# Side-chain recognition between a minibinder and a 2'-5' RNA ligase

The target was a 2'-5' RNA ligase from Halobacteria, or possibly one domain of it.

Target sequence: MTVIVGPTLPDPYSDRVETVWDDLVAAFGIDRYVNPYPHVTLYALDDVSDLQTVEDVVRDVAANHEPVPVHTDGIGVFPQNAVWLPVARSPELAALHRDVVAAVGDLGDAPVPFYDPARWFPHVGFALGLEDELTGEIVTYLLNYDFAWSFEFETIAITRPPEEGDEHELVAAVEL

Its site, a helix and nearby loops, faced two helices of an 80-residue minibinder.

Starting binder sequence: SREALIKELKELVKQYNILKWRSERLKARFEELQEELPKAGGERREEIIKIMKAAIKVRGRIARKRERRVEKMKKVLEKL

The two are predicted to dock like this:
């Protein structure tokens, strides 16, 4: 099974992201991605056989970290037509990311190389699976928002894709 | 503690009301487009239908989230 590990945004920033998702539906009719928790993915694992071990090692990592200060700003685009909110890779965020990858990296298969510490672009998702023309329109639309936010990550979520339906399930929430 | 449970209940009510407000915004957009739809043709008509379908889907997800908040509220009230 697939497992996703990453911190969630606190209020009111979680609500702000969800409002942007709703605004994109209202303006463009796009499906936002299925994870219902505004978050940054630190790592994703395929073929996980032992969820309890994943939770245990994430808890051990979290015990050695304090809440992580982060800053957001701007609009990012990946070539696969994904639009996202960039999150600055602070020393504290990079350290958390490195430790999580080291702790969970052997507990499943990496589905993509993007979570490698050398390749990782921390981000909060807005839209994916877009056609090229719509991607440009969405970027232009999002220029009307203020995305310069500062807050702390205080909780790491462990989620998995649903077997049925379209929403990820929360397996655990680990406090920093 | 009783104080912790009351605080949890207040937070659940706040979350429920935010979800209600989000659903109402999408409903209002849907109704606006429903009025426009008979007047629209071509590409605009297809855009309207796409938006209306997405709004229904998202409101369905919001409704499930609201139900989960109600279930949590019930459990908190049972402990009080």
């Amino acid at each position: 099974m697939t497992v996703i590990v990453g911190p969630t945004l606190p209020d009111p920033y979680s609500d702000r992201v969800e409002t942007v998702w709703d605004d994109l539906v209202a303006a463009f009719g796009i499906d936002r991605y299925v994870n219902p928790y505004p978050h940054v993915t630190l790592y994703a694992l395929d073929d996980v056989s032992d969820l309890q071990t994943v939770e245990d090692v994430v808890r051990d990592v979290a015990a050695n970290h304090e809440p992580v200060p982060v800053h957001t700003d701007g609009i990012g685009v990946f070539p696969q037509n994904a639009v996202w909110l960039p999150v600055a890779r602070s020393p504290e965020l990079a350290a958390l990311h490195r430790d999580v990858v080291a702790a969970v990296g052997d507990l499943g298969d990496a589905p993509v190389p993007f979570y490698d510490p050398a390749r990782w672009f921390p981000h909060v998702g807005f839209a994916l699976g877009l056609e090229d023309e719509l991607t440009g329109e969405i970027v232009t639309y999002l220029l009307n928002y203020d995305f310069a936010w500062s807050f702390e990550f205080e909780t790491i979520a462990i989620t998995r894709p649903p077997e049925e339906g379209d929403e990820h399930e929360l397996v655990a929430a680990v406090e920093l | 503690s009783r104080e912790a449970l009351i605080k949890e209940l207040k937070e659940l009510v706040k979350q429920y009301n935010i979800l209600k407000w989000r659903s109402e915004r999408l409903k209002a957009r849907f109704e606006e487009l429903q009025e426009e739809l008979p007047k629209a043709g071509g590409e605009r008509r297809e855009e309207i239908i796409k938006i209306m379908k997405a709004a229904i889907k998202v409101r369905g997800r919001i409704a499930r989230k609201r139900e989960r908040r109600v279930e949590k509220m019930k459990k908190v009230l049972e402990k009080l």

The target helix presented acidic Asp15, Glu18, Asp22 and Asp23, then a nonpolar patch running from Val25 to the loop residue Gly29. The target's loops added Asp11, Asp31, Arg32, Asp166 and Glu167. All structures and effects described here were computed from models of the interface, not measured. Each round mutated the current lead, initially the starting design.

1. Arg25Val, in the binder's first helix, was predicted to be strongly deleterious. The arginine had formed a salt bridge with target Asp23, and the variant could not be placed reliably on the target. Valine, short and nonpolar, probably left that carboxylate without a partner.

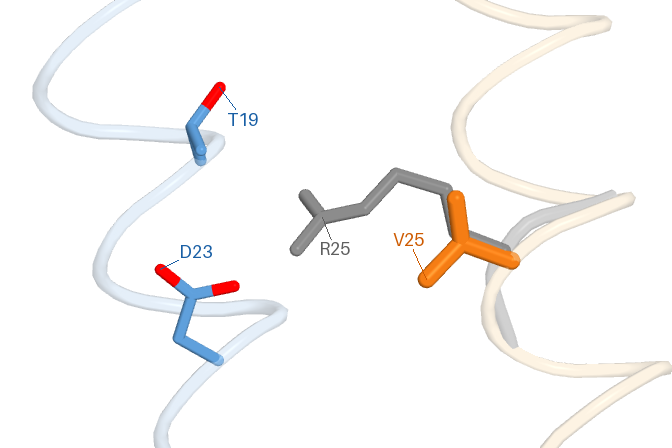
Arg25Val near target Thr19 and Asp23, with the old side chain gray, the new one orange and target residues blue. Each close-up shows one of several predicted models, with close polar atoms joined by dashes; a bond that most other predictions lack is treated as absent in the text.

2. Together, Arg22Lys, Leu26Val and Ala55Ser had a severely deleterious predicted effect. Binder Arg22 had lain against target Glu18 and Asp22 and formed salt bridges with both, while binder Leu26 rested on target Val25, which Ala55 only grazed. Lysine may span two carboxylates less well than arginine, but no dependable complex emerged and no single mutation could be blamed.

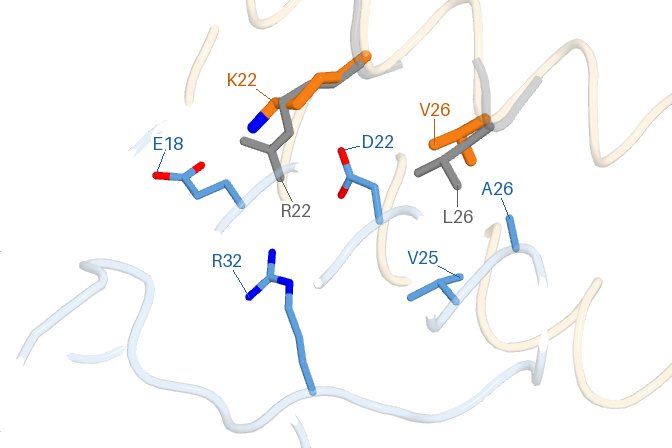
Arg22Lys and Leu26Val, overlaid on the earlier pose, near target Glu18, Asp22 and Val25.

3. Leu26Tyr alone was predicted to be highly deleterious. The binder's leucine had met target Val25, and a larger ring bearing a hydroxyl may have fitted that spot poorly, although the variant's model was too uncertain to show this.

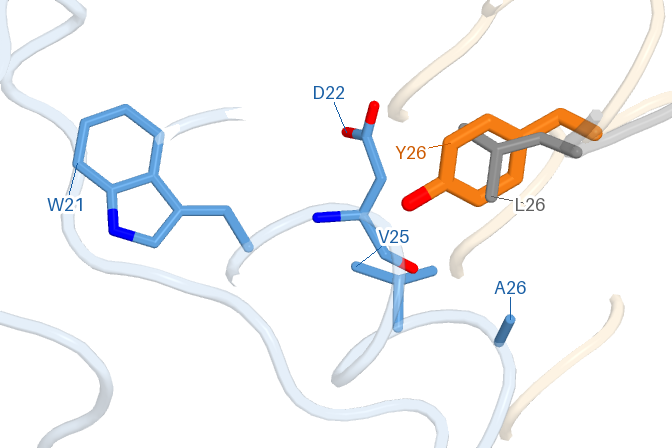
Leu26Tyr, overlaid on the earlier pose, near target Asp22, Val25 and Ala26.

4. The prediction for Glu11Tyr, Arg22Lys and Arg61Asp was sharply deleterious. The set removed a like-charge pairing of binder Glu11 with target Asp11, but also altered the bridging Arg22 and reversed the charge of Arg61, the partner of target Asp166. With no clear binding mode, these contributions could not be separated.

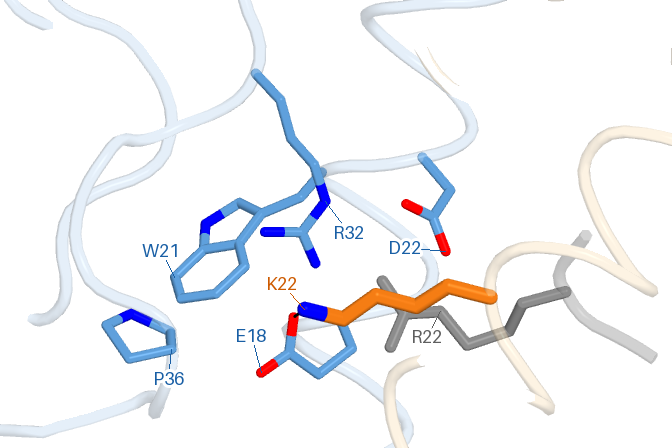
Arg22Lys near target Glu18, Trp21 and Asp22.

5. Arg22Met, Lys50Arg and Arg61Val were also predicted to be strongly deleterious. Binder Lys50 had touched target Gly29, and the two lost arginines had paired with target Glu18, Asp22 and Asp166. Nonpolar replacements cannot form such salt bridges, which may be why the variant found no convincing position.

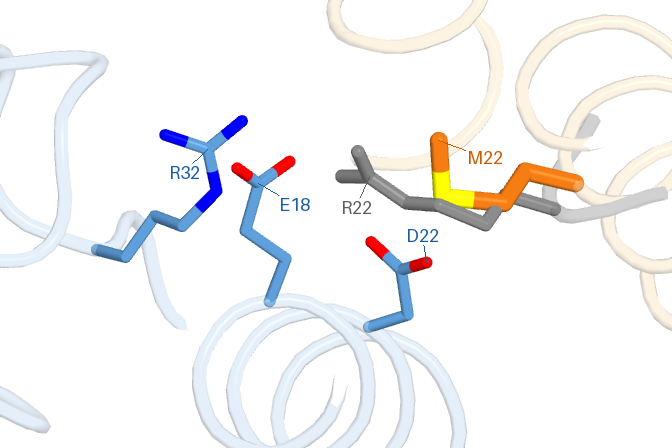
Arg22Met, overlaid on the earlier pose, near target Glu18, Asp22 and Arg32.

6. In the binder's second helix, Ile51Ser was predicted to be severely deleterious. Isoleucine had covered target Ala26, Phe28 and Gly29. Small, polar serine presumably left this patch exposed, and the binder's placement became uncertain.

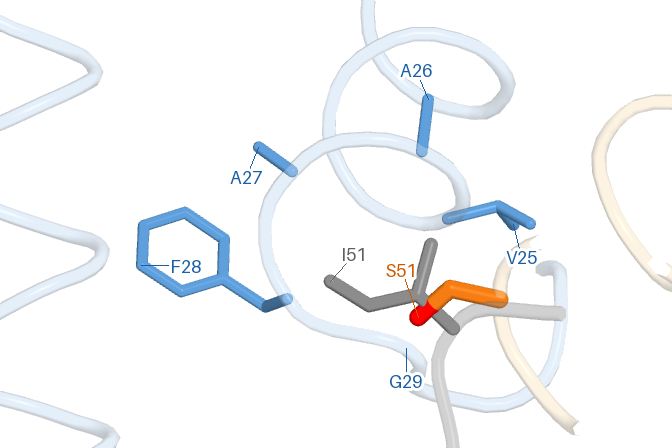
Ile51Ser near target Ala26, Phe28 and Gly29.

7. Ile51Tyr likewise had a large deleterious effect in the prediction. Tyrosine offered ample surface for the same patch, yet gave no trustworthy complex. Together with the serine result, this suggested that the position needed an aliphatic side chain of suitable shape, and that bulk was not enough.

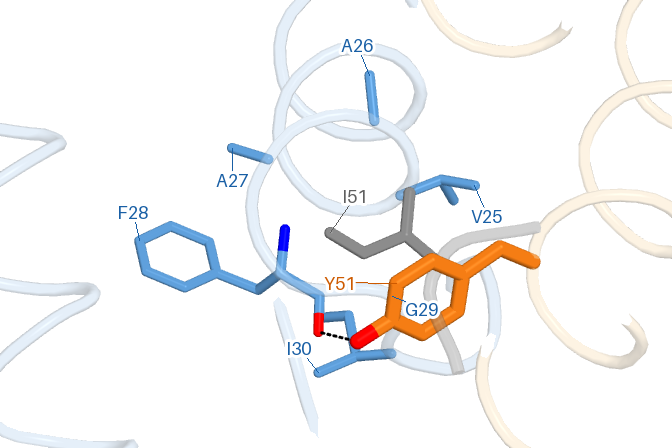
Ile51Tyr beside the target segment from Val25 to Ile30.

8. Arg25Tyr was predicted to be neutral, and the starting design remained the current lead. Tyrosine exchanged the salt bridge to target Asp23 for a hydrogen bond and leaned against target Asp22 and Ala26. Set beside valine, it implied that reach and a polar tip mattered more here than charge.

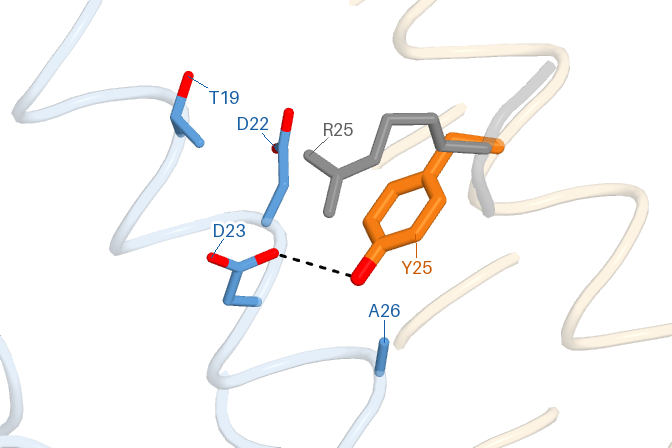
Arg25Tyr near target Asp22, Asp23 and Ala26.

9. Val58His, in the second helix, was predicted to be beneficial, and the variant became the current lead. Valine had contacted only target Val25. Histidine kept that contact while also touching target Asp22 and forming a hydrogen bond to it. Its polar ring apparently suited the boundary between nonpolar and acidic surface.

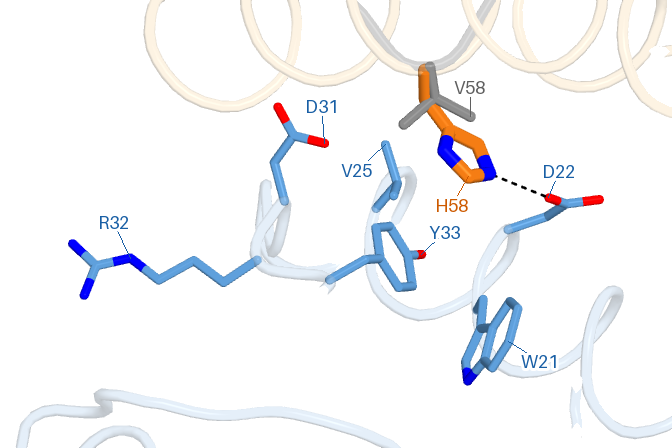
Val58His near target Trp21, Asp22 and Val25.

10. Adding Ile18Lys, Ala55Ile and Lys65Trp had a beneficial predicted effect, and all three joined His58 in the current lead. Where binder Ile18 had only brushed target Asp15, lysine formed salt bridges with both Asp11 and Asp15. Binder Ile55 reached target Ala26, and Trp65 lay against target Glu167, giving up the former lysine's bridge to target Glu18.

Elsewhere, binder Lys14 and Arg69 gained bridges to target Asp11 and Glu167, respectively, and binder Glu11 no longer sat near Asp11. Binder Leu26 shifted from target Val25 to Asp22, with which His58 retained only its hydrogen bond. Better charge pairing and fuller packing may both have helped, but no mutation was tested alone.

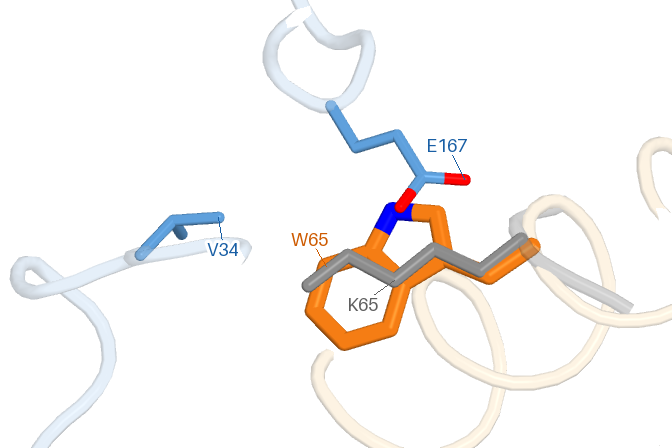
Lys65Trp near target Val34 and Glu167, with the old binder overlaid on the new pose.

11. The prediction for Trp21Arg was neutral, so the mutation was not kept. Neither side chain at this first-helix position made a lasting contact with the target. A new contact between binder His58 and target Val34 brought no evident advantage.

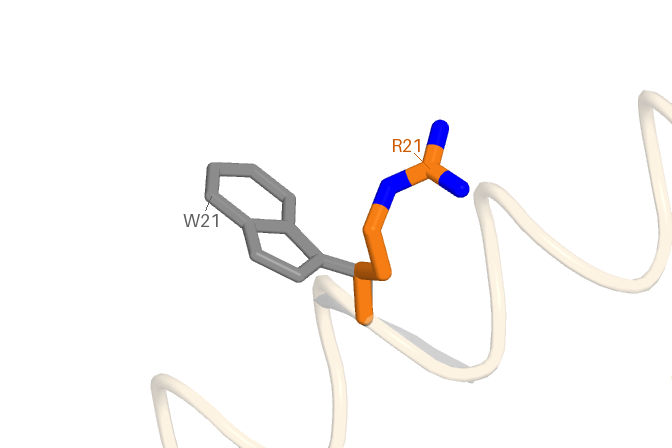
Trp21Arg, with no target residue near enough to be drawn.

12. Arg22Phe, Leu26Ile and Arg69Glu were jointly predicted to be highly deleterious. Binder Arg22 had bridged target Glu18 and Asp22, Leu26 had rested on that aspartate, and Arg69 had paired with target Glu167. Removing two positive charges and adding a negative one probably suited this acidic surface poorly, though no reliable model was available to confirm it.

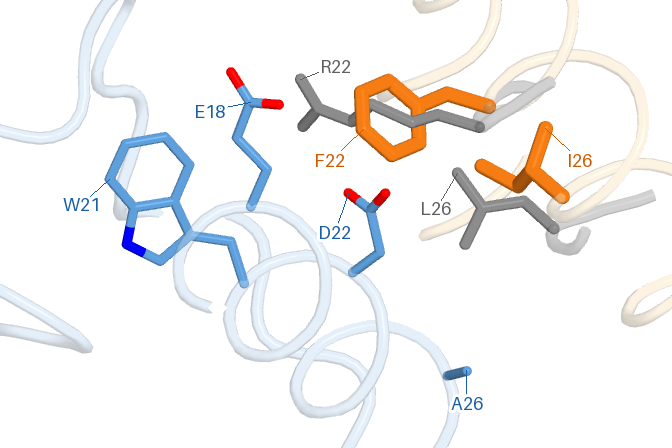
Arg22Phe and Leu26Ile, overlaid on the earlier pose, near target Glu18, Asp22 and Ala26.

13. The charge reversal Arg61Glu was predicted to be neutral and was not carried forward. In the current lead, the arginine donated a hydrogen bond to the backbone of target Asp31. Glutamate instead formed a salt bridge with target Arg32, which binder His58 and Trp65 now also touched, while binder Lys57 lost its packing against Asp31. Gains and losses seemed to cancel.

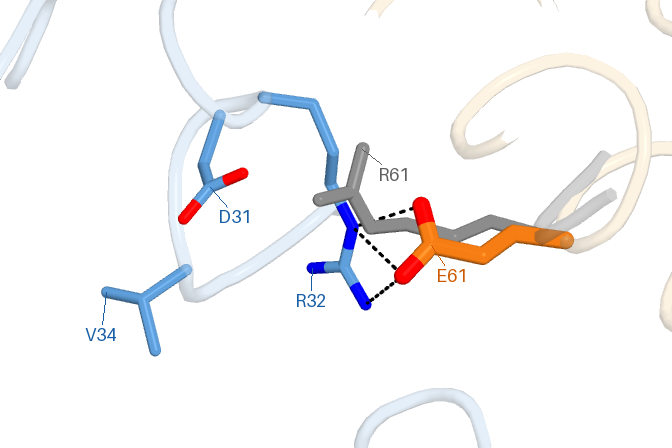
Arg61Glu near target Asp31, Arg32 and Val34.

14. For Lys18Tyr, His58Tyr and Arg61Lys, the predicted effect was strongly deleterious. The replaced residues had supplied, respectively, salt bridges to target Asp11 and Asp15, a hydrogen bond to Asp22, and another to the Asp31 backbone. Lost charge or crowding by the larger rings could have been responsible, but the variant's geometry was too uncertain to tell.

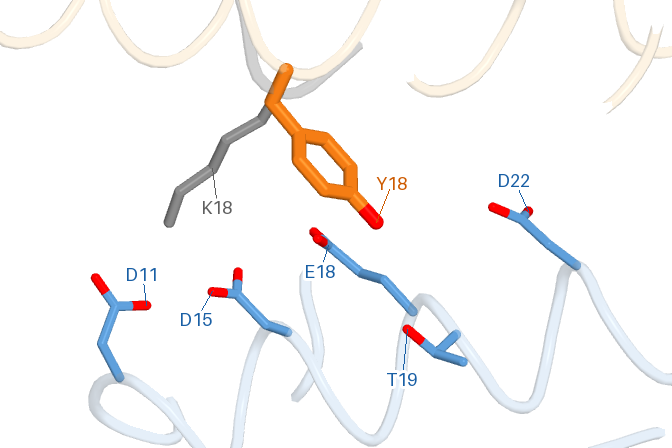
Lys18Tyr, overlaid on the earlier pose, near target Asp11, Asp15 and Glu18.

15. Glu47Arg, in the second helix, was predicted to be neutral, leaving the current lead unchanged. Glutamate had no regular partner on the target, whereas arginine formed a salt bridge with target Glu137. Binder His58 also gained contact with target Val34, but Ile51 lost touch with target Gly29. A peripheral, probably solvent-exposed bridge may have been worth little.

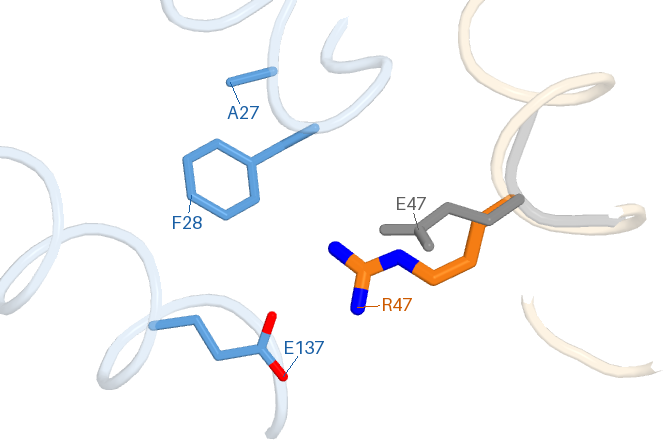
Glu47Arg near target Ala27, Phe28 and Glu137.

The best design overall was that of round 10, carrying Ile18Lys, Ala55Ile, Val58His and Lys65Trp. Its interface was modelled with confidence and predicted to be far better than that of the starting design.

Final binder sequence: SREALIKELKELVKQYNKLKWRSERLKARFEELQEELPKAGGERREEIIKIMKAIIKHRGRIARWRERRVEKMKKVLEKL

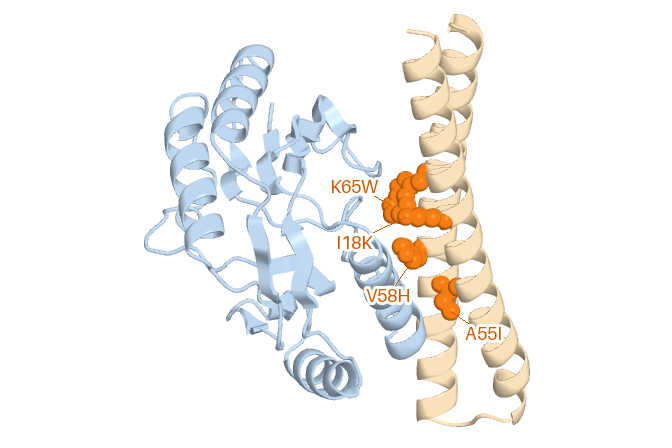
The final complex, with the target pale blue, the binder pale orange and side chains that differ from the start as orange spheres.

The predictions favored a binder that surrounded a small nonpolar contact with positive charge. On its first helix, Lys14 and Lys18 met the target's Asp11 and Asp15 region, Arg22 bridged target Glu18 and Asp22, and position 25 called for a long side chain with a polar tip for target Asp23. On its second helix, Lys57, Arg68 and Arg69 paired with target Asp31, Asp166 and Glu167, respectively, and Trp65 lay against the last. At the center, the models preferred aliphatic Ile51 over the target's Ala26 to Gly29 patch, accompanied by Leu26 and Ile55, with His58 linking target Asp22 and Val25.

The predictions disfavored valine at binder position 25, tyrosine at 26, and serine or tyrosine at 51. Every variant lacking binder Arg22 also fared badly, although that residue was never changed alone. Binder positions 21, 47 and 61 each tolerated a change of charge, but extra positive charge at 21 or 47 brought no predicted benefit.